The starting design is a 116-residue nanobody modelled against a largely helical surface of a MarR-family DNA-binding transcriptional regulator from Bacillales.

Target sequence: MNKWNQSYGFLLGKVLQQMEEKFADGLVPFQINARQYGVLLYIEENPYCSQKDISDNLQIDRTTMVSHIDHLEKLEFVERTKNPTDRRSYSLLIIEKGKEVLTSRWDNLTEVEAEVLSPLDAQERQSLKDFLIKVWKTL

Starting design: EVQLVESGGGLVQAGGSLRLFCAASGFTFEGRIIAWLRQAPGKRREWVALITSRGITFYADSVKDRFTISRDNAKNTVSLQMNSLKPEDTAIYFCAREERSGFGLWGQGTQVTVSS

Predicted complex (target, then binder):
């Protein structure tokens, strides 16, 4: 067994890459990538969040986050409003087109994940999810 | 059996307009996501326009503001109005229905040729 197959990080990275590539194919008509889908999802779950909130929680640098938000706004998936308590920041809201993207692509995400994880049986898939959640909860 | 049939293609001069139709047999468009794609000679098939089951529309940058996708669930049709046509729009145009894991149902295509 080579060292590549001995690293959890390398293995997880390979699996993630396959999920992102396949999911990205379904996102092409919507002109976003998987990371931008995740940003959009965060905004739906956190109405009126700031770009800083998203950057901090998703661990995306500020320059890249500005680019993501500009792109989503141009596509009419989100809108900026002025924060009434901080005039230097904008609050973010998902709007109708963005909600449609999230709704139509969630089922696609589930199917992509099932396809990539198809070598695992149902118990193995559930165990994997439980292990990942257990680790994520302590981070 | 389920089928999609495209129609309305033809030859048109640059700056002109054309309307494509997609008809379904064996199923209804209601509740389905339908897209138009196109393939120019020697190029990959590319997205043109998509309409969701709720009627929300999405367009490729190259056709935005020139093309309009619409659905008529009562007539069981989807259409693509193409305005301000350019020679670059020359392609075979396909109608497709989204399946659970991608677009699995395709029509035969209809040729659109835009002359300069």
């Amino acid at each position: 067994m080579n060292k590549w197959n001995q690293s959890y990080g390398f293995l997880l990275g390979k699996v993630l890459q396959q999920m992102e590539e396949k999911f990205a194919d379904g996102l092409v008509p919507f002109q976003i990538n998987a990371r931008q889908y995740g940003v959009l999802l965060y905004i739906e779950e956190n109405p009126y969040c700031s770009q800083k909130d998203i950057s901090d929680n998703l661990q995306i640098d500020r320059t890249t986050m500005v680019s993501h938000i500009d792109h989503l706004e141009k596509l009419e998936f989100v809108e900026r409003t002025k924060n009434p308590t901080d005039r230097r920041s904008y609050s973010l809201l998902i709007i109708e087109k963005g909600k449609e993207v999230l709704t139509s692509r969630w089922d696609n995400l589930t199917e992509v994940e099932a396809e990539v994880l198809s070598p695992l049986d149902a118990q193995e898939r559930q165990s994997l999810k439980d292990f990942l959640i257990k680790v994520w909860k302590t981070l | 059996e389920v089928q999609l049939v495209e129609s309305g293609g033809g030859l048109v001069q640059a700056g002109g307009s054309l309307r494509l139709f997609c008809a379904a047999s064996g199923f209804t468009f209601e509740g389905r996501i339908i897209a138009w794609l196109r393939q120019a000679p020697g190029k990959r098939r590319e997205w043109v326009a998509l309409i969701t089951s709720r009627g929300i529309t999405f367009y490729a940058d190259s056709v935005k503001d020139r093309f309009t996708i619409s659905r008529d669930n009562a007539k069981n049709t989807v259409s693509l109005q193409m305005n301000s046509l350019k020679p670059e729009d020359t392609a075979i145009y396909f109608c497709a229905r989204e399946e659970r894991s991608g677009f699995g149902l395709w029509g035969q295509g209809t040729q659109v040729t835009v002359s300069s």

All structures and effects on binding are computed predictions, not measurements. Residues are numbered sequentially along each chain, not by an antibody scheme.

In the binder's CDR2, Leu50 rests against target Pro29 and Phe30, and Phe58 against target Phe30, Phe77 and Val101, while Thr52, Arg54 and Ile56 gather around target Glu100. In CDR3, Glu98 forms a salt bridge with target Arg105, and Arg100 and Ser101 meet target Glu111. From the framework, Trp47 covers target Val28 and Pro29, and Asp61 hydrogen-bonds to target Gln31. Each design below makes replacements in the best binder so far, called the working design, and is compared with it.

With Tyr59→Pro in CDR2 and Ser101→Arg in CDR3, the nanobody is predicted to bind better. Tyr59 only grazes target Gln31, whereas Pro59 makes a backbone hydrogen bond to it, and binder Asp61 loses its own bond there. Arg101 trades the serine's backbone hydrogen bond to target Glu111 for packing against Glu111 and Glu115 and a salt bridge to the latter. A positive charge plausibly suits this acidic patch, but either replacement could account for the gain. Both are carried forward.

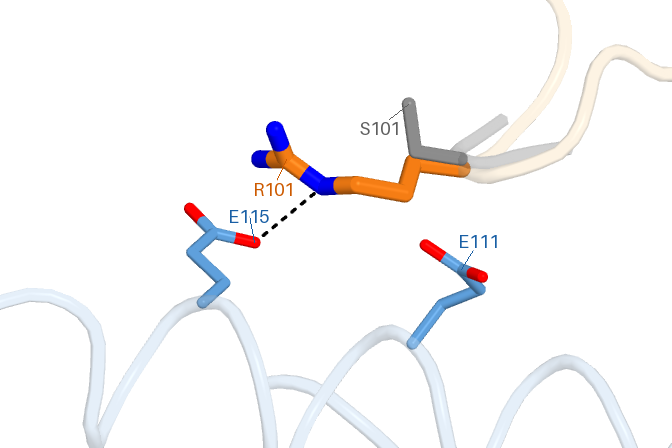
Ser101→Arg beside target Glu111 and Glu115, with the old side chain in gray, the new one in orange and target residues in blue. Here and below, any dashes link polar atoms that lie close in one sampled model; the description keeps to bonds found in a majority of the models.

The CDR2 pair Thr57→Asp and Phe58→Leu ranks far lower and is dropped. In the working design, Thr57 makes a backbone hydrogen bond to target Lys97, and Phe58 lies against target Phe30, Phe77, Glu100 and Val101. The variant cannot be placed reliably, so its contacts are unknown. Removing a ring from an aromatic cluster may be costly, as may adding a carboxylate near an acidic helix.

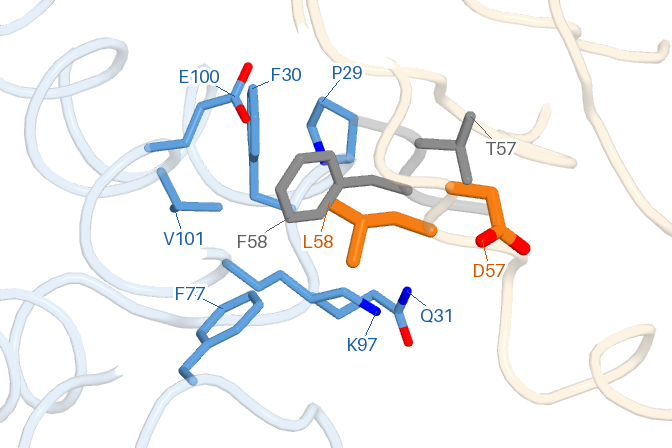
Phe58→Leu and Thr57→Asp, with target residues including Phe30, Phe77, Lys97 and Val101.

Leu50→Pro and Ile56→Phe, also in CDR2, are together predicted to be beneficial. Proline keeps the leucine's nonpolar contacts with target Pro29 and Phe30. Phe56 touches target Lys97 as well as the Glu96 and Glu100 that isoleucine reaches, perhaps because a broad ring can lie across the aliphatic stems of all three. Binder Phe58 gains a backbone hydrogen bond to target Gln31 and leaves target Glu100. Both replacements enter the working design.

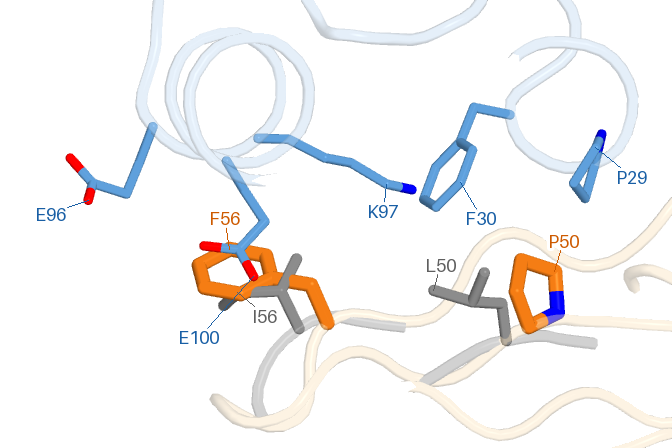
Ile56→Phe and Leu50→Pro, with target Pro29, Phe30, Glu96, Lys97 and Glu100.

A design carrying Phe56→His and Phe58→Met is predicted to bind much worse. No dependable pose emerges. The two phenylalanines span the target surface from Glu96 and Glu100 to Phe30 and Phe77, and a smaller polar ring and a flexible chain may cover it less well. Both phenylalanines stay.

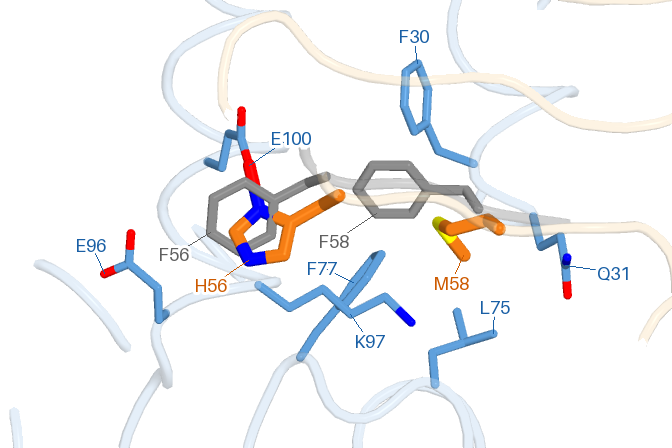
Phe58→Met and Phe56→His among target residues including Phe30, Phe77, Glu96, Lys97 and Glu100.

Combining Thr52→Asp with Arg54→Lys in CDR2 is predicted to be strongly deleterious. The original residues hold target Glu100, Thr52 by a hydrogen bond and Arg54 by a salt bridge. The variant's position is uncertain, but aspartate would be expected to repel that glutamate, and lysine offers fewer hydrogen-bonding options than arginine. Neither is kept.

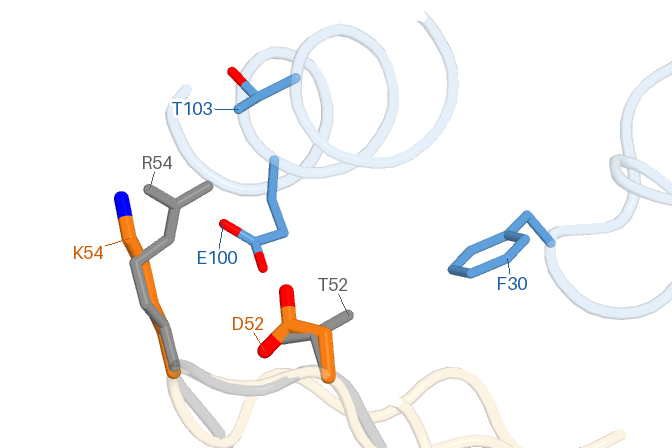
Arg54→Lys and Thr52→Asp laid onto the earlier design's pose, with target Phe30, Glu100 and Thr103.

Pro50→Ala with Thr52→Gly ranks far below the working design and is set aside. Without a trustworthy pose, the cause can only be inferred. Alanine offers less surface to target Pro29 and Phe30, while glycine removes the hydroxyl available to target Glu100 and may loosen the loop.

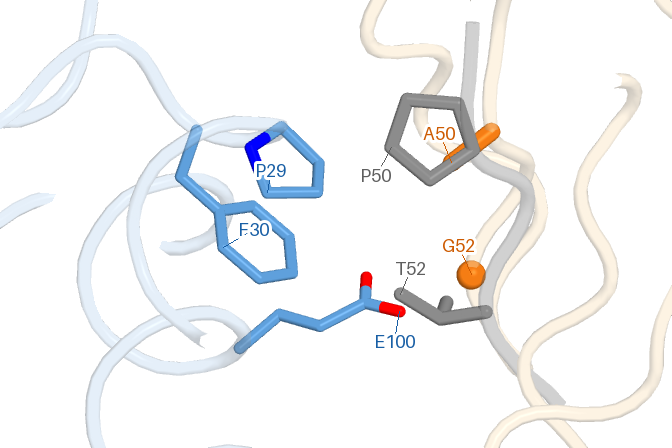
Thr52→Gly and Pro50→Ala, with target Pro29, Phe30 and Glu100.

When Pro50→Phe accompanies Arg101→Asn, predicted binding is much worse, and the working design stands. The model finds no convincing arrangement of the complex. A bulky ring may not fit where proline meets target Pro29 and Phe30, and neutral asparagine cannot reproduce the arginine's salt bridge to target Glu115.

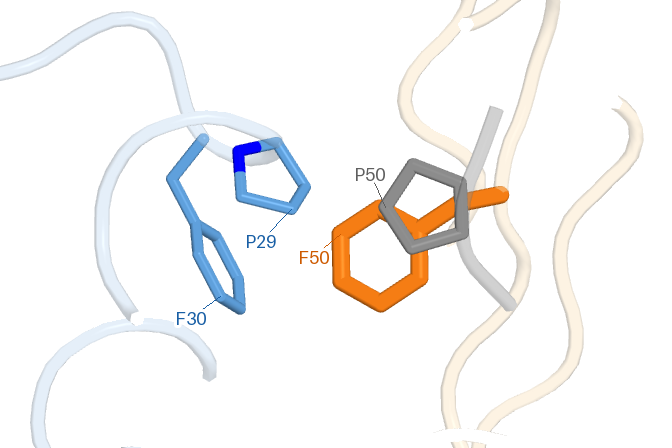
Pro50→Phe next to target Pro29 and Phe30.

Phe29→Leu in CDR1 and Glu99→Asp in CDR3 give a design that ranks higher, and both are retained. Neither position touches the target consistently, before or after, and the only contact change is that binder Trp47 leaves target Val28. The contacts do not explain the gain, although an effect on loop shape is possible.

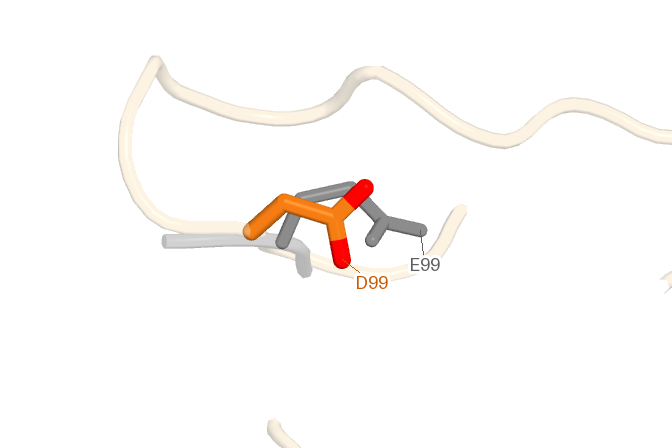
Glu99→Asp, with no target residue near enough to be drawn.

The CDR2 replacements Ser53→Ala and Thr57→Ser are predicted to be neutral and are not adopted. Position 53 has no stable target contact in either form. Ser57 preserves the hydrogen bond to target Lys97, as expected of an interaction made through the backbone.

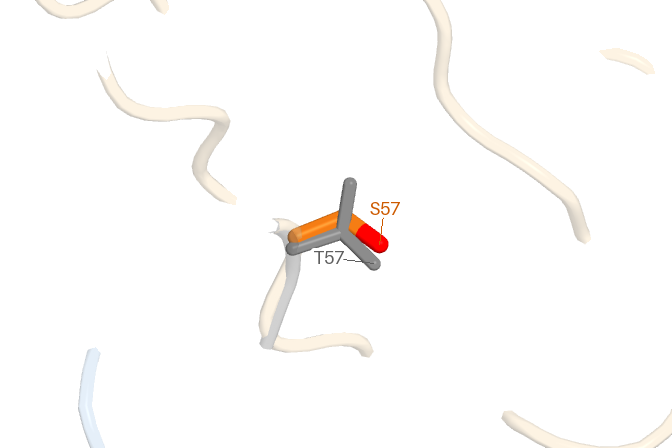
Thr57→Ser, with no target residue within drawing range.

Pairing Thr57→Ser with Arg100→Lys in CDR3 leaves the ranking about the same, so the working design is unchanged. The backbone bond to target Lys97 again survives. Binder Lys100 still lies against target Glu111 but lacks the arginine's salt bridge, which suggests that the bridge is dispensable.

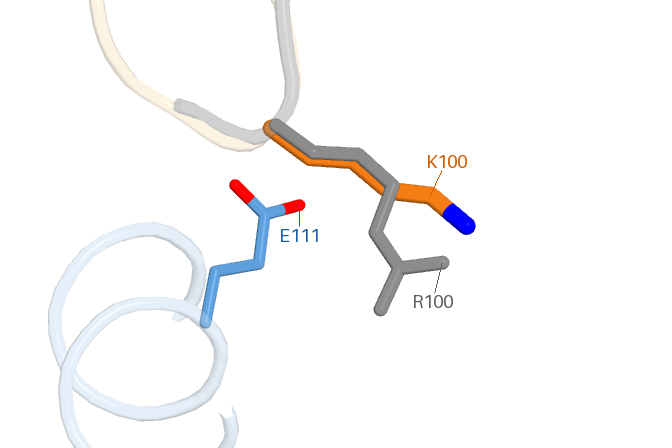
Arg100→Lys beside target Glu111.

With Phe56→Tyr and Arg100→Ser, the design is predicted to bind worse and is discarded. Tyrosine touches the same target Glu96, Lys97 and Glu100 as phenylalanine, and serine contacts target Glu111 without a salt bridge. Lysine also lacks that bridge at no evident cost, so the shorter, uncharged serine or the added tyrosine hydroxyl is a likelier cause than the missing bridge alone.

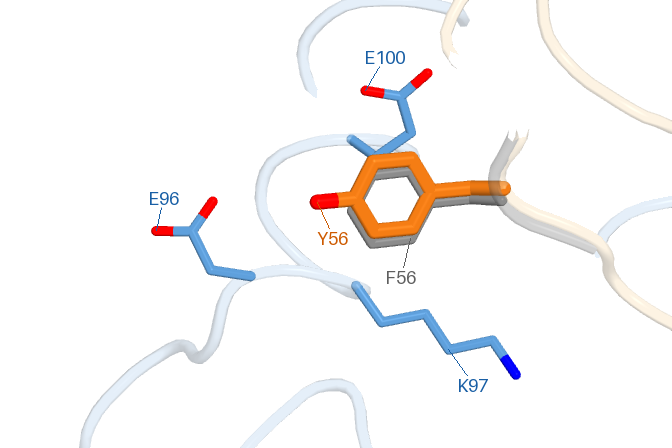
Phe56→Tyr, with target Glu96, Lys97 and Glu100.

Ile34→Val in CDR1, together with Arg100→Lys, ranks about level with the working design and is not taken up. Neither residue at position 34 makes a lasting target contact. Lysine once more keeps the packing against target Glu111 without the salt bridge, consistent with a long, positive side chain being sufficient here.

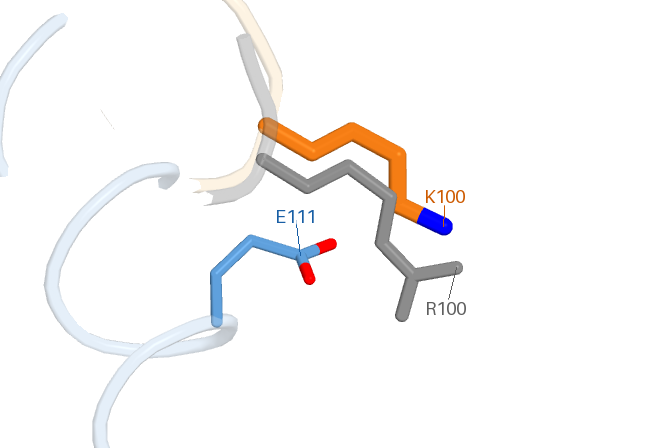
Arg100→Lys and the neighbouring target residue Glu111.

Ser53→Ala combined with Arg101→Val is predicted to bind better and becomes the working design. Position 53 still has no steady partner. At this stage binder Arg101 offers only a salt bridge to target Glu115, whereas valine nestles against target Glu111, Val112 and Glu115. This suggests that a compact nonpolar group suits the spot despite the flanking charges. Ala53 has already appeared in a neutral pair, but the valine is not tested alone, so the gain belongs to the combination.

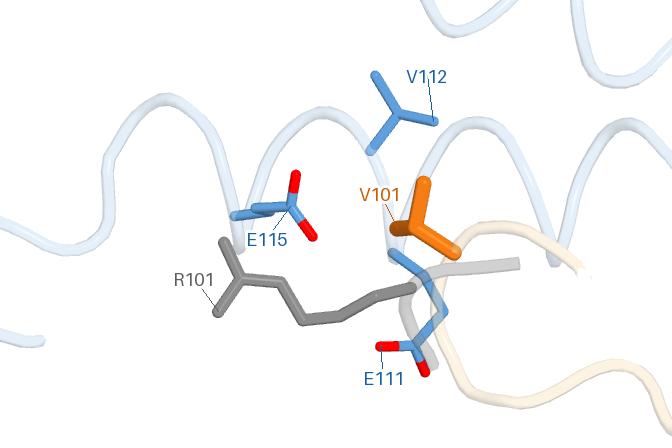
Arg101→Val, with target Glu111, Val112 and Glu115.

Thr57→Ile and Phe58→Leu are jointly predicted to be deleterious and are not kept. The backbone hydrogen bonds to target Lys97 and Gln31 persist. Leu58 still meets target Phe30, Phe77 and Lys97 but no longer reaches target Val101. Elsewhere, binder Ile33 gains contact with target Phe30, and binder Arg54 exchanges its salt bridge to target Glu100 for a backbone hydrogen bond, so the cost may arise partly outside the replaced positions.

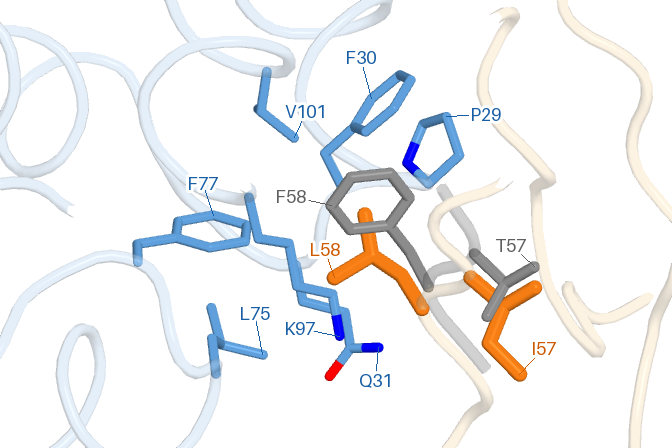
Phe58→Leu and Thr57→Ile, with target residues including Phe30, Phe77, Lys97 and Val101.

The design with Pro59→Lys and Arg100→Ala ranks lower and is rejected. Lys59 maintains the backbone hydrogen bond to target Gln31, though without proline's rigidity. Ala100 only brushes target Asn108 and Glu111, giving up both the packing and the salt bridge of arginine. A freer backbone, a thinner CDR3 contact or both could be responsible.

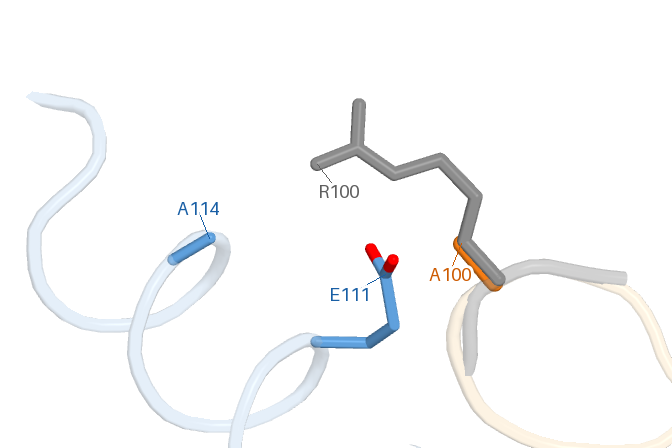
Arg100→Ala near target Glu111 and Ala114.

Thr57→Val with Phe58→Ile is predicted to bind about equally well, and the working design remains. Both backbone hydrogen bonds hold, and Ile58 contacts target Phe30, Gln31, Phe77 and Lys97. Like leucine, it misses target Val101, so neither that contact nor an aromatic ring appears essential. New interactions may compensate: binder Ile33 touches target Phe30, binder Ala53 makes a backbone hydrogen bond to target Glu100, and binder Arg54 reaches target Glu96.

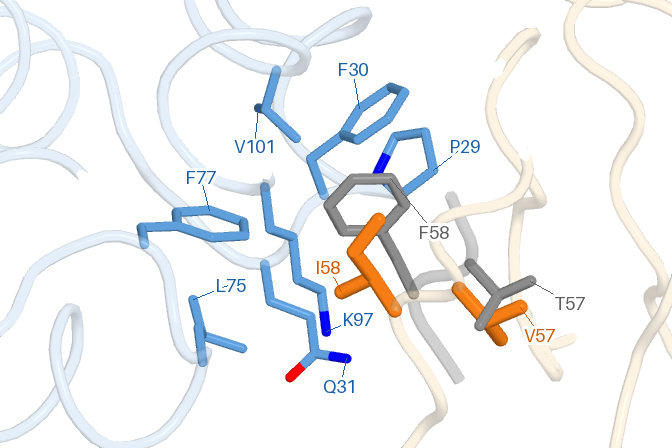
Phe58→Ile and Thr57→Val, with target residues including Phe30, Gln31, Phe77, Lys97 and Val101.

Introducing Thr52→Lys and Arg54→Gly gives a design that ranks far lower and is not pursued. Lys52 replaces the threonine's hydrogen bond to target Glu100 with a salt bridge and also touches target Ser104, while Gly54 loses the arginine's hold on Glu100. Binder Pro50 separates from target Phe30, and binder Phe58 loses its backbone bond to target Gln31. Moving the positive charge apparently does not preserve the fit of the loop.

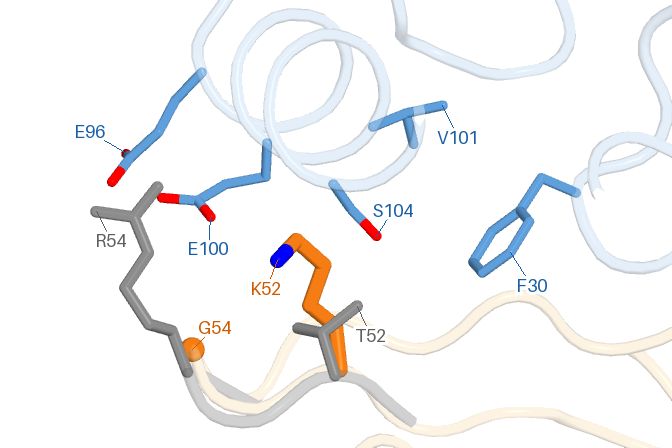
Thr52→Lys and Arg54→Gly, with target Phe30, Glu96, Glu100, Val101 and Ser104.

For Phe56→Tyr with Val101→Tyr, the prediction is worse binding, and neither is retained. Tyr56 keeps the contacts with target Glu96, Lys97 and Glu100. Tyr101 touches target Glu111 and Glu115 but loses Val112, perhaps because the ring is too large to settle where valine does. Both designs containing Tyr56 rank lower, so its hydroxyl may also contribute.

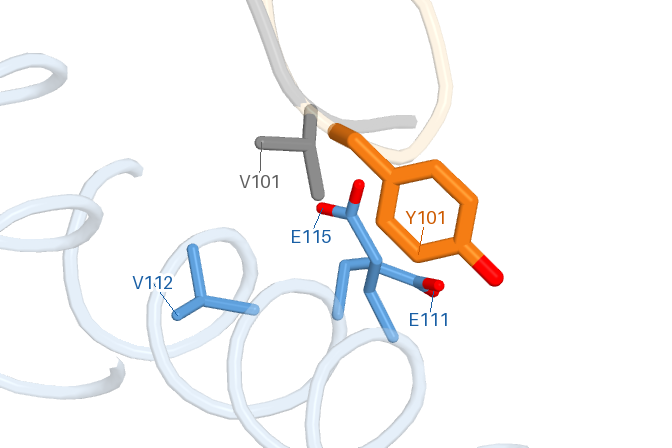
Val101→Tyr, with target Glu111, Val112 and Glu115.

The best design overall carries Phe29→Leu, Leu50→Pro, Ser53→Ala, Ile56→Phe, Tyr59→Pro, Glu99→Asp and Ser101→Val, the last by way of arginine. It ranks far higher than the start, and its interface is predicted with moderate confidence.

Final design: EVQLVESGGGLVQAGGSLRLFCAASGFTLEGRIIAWLRQAPGKRREWVAPITARGFTFPADSVKDRFTISRDNAKNTVSLQMNSLKPEDTAIYFCAREDRVGFGLWGQGTQVTVSS

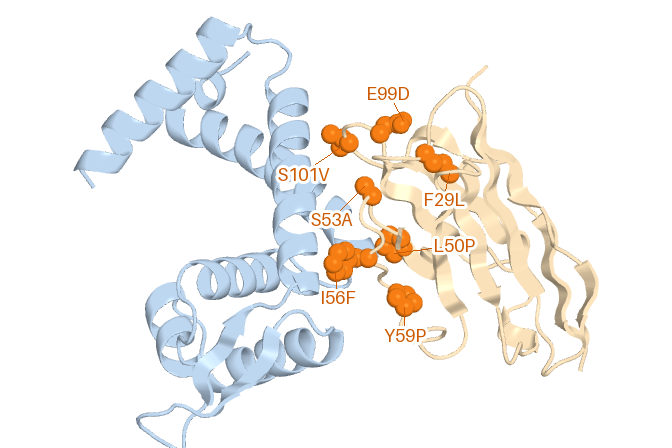
The whole final complex, with the target in pale blue, the binder in pale orange and side chains that differ from the start as orange spheres.

Against this target, the predictions favor a binder whose CDR2 carries most of the interface. They favor proline at position 50 against target Pro29 and Phe30, phenylalanine at 56 across target Glu96, Lys97 and Glu100, and a sizeable hydrophobic residue at 58 against target Phe30 and Phe77, either phenylalanine or, alongside Val57, isoleucine. Binder Thr52 and Arg54 supply a hydrogen bond and a positive charge to target Glu100. Positions 57 and 59 bond through the backbone, with threonine, serine or valine tolerated at 57 and proline retained at 59. In CDR3, the favored pattern is Glu98 opposite target Arg105, arginine or lysine at 100 along target Glu111, and a compact nonpolar residue at 101 that reaches target Val112. The framework adds Trp47 on target Pro29, and Asp61 and Lys64 on target Lys74.

Because the replacements come in pairs, the cautions for single positions are inferences. The predictions disfavor designs with alanine or phenylalanine at 50, a charge or glycine at 52, loss of arginine at 54, a more polar ring at 56, aspartate or isoleucine at 57, leucine or methionine at 58, lysine at 59, a short side chain at 100, or asparagine or tyrosine at 101.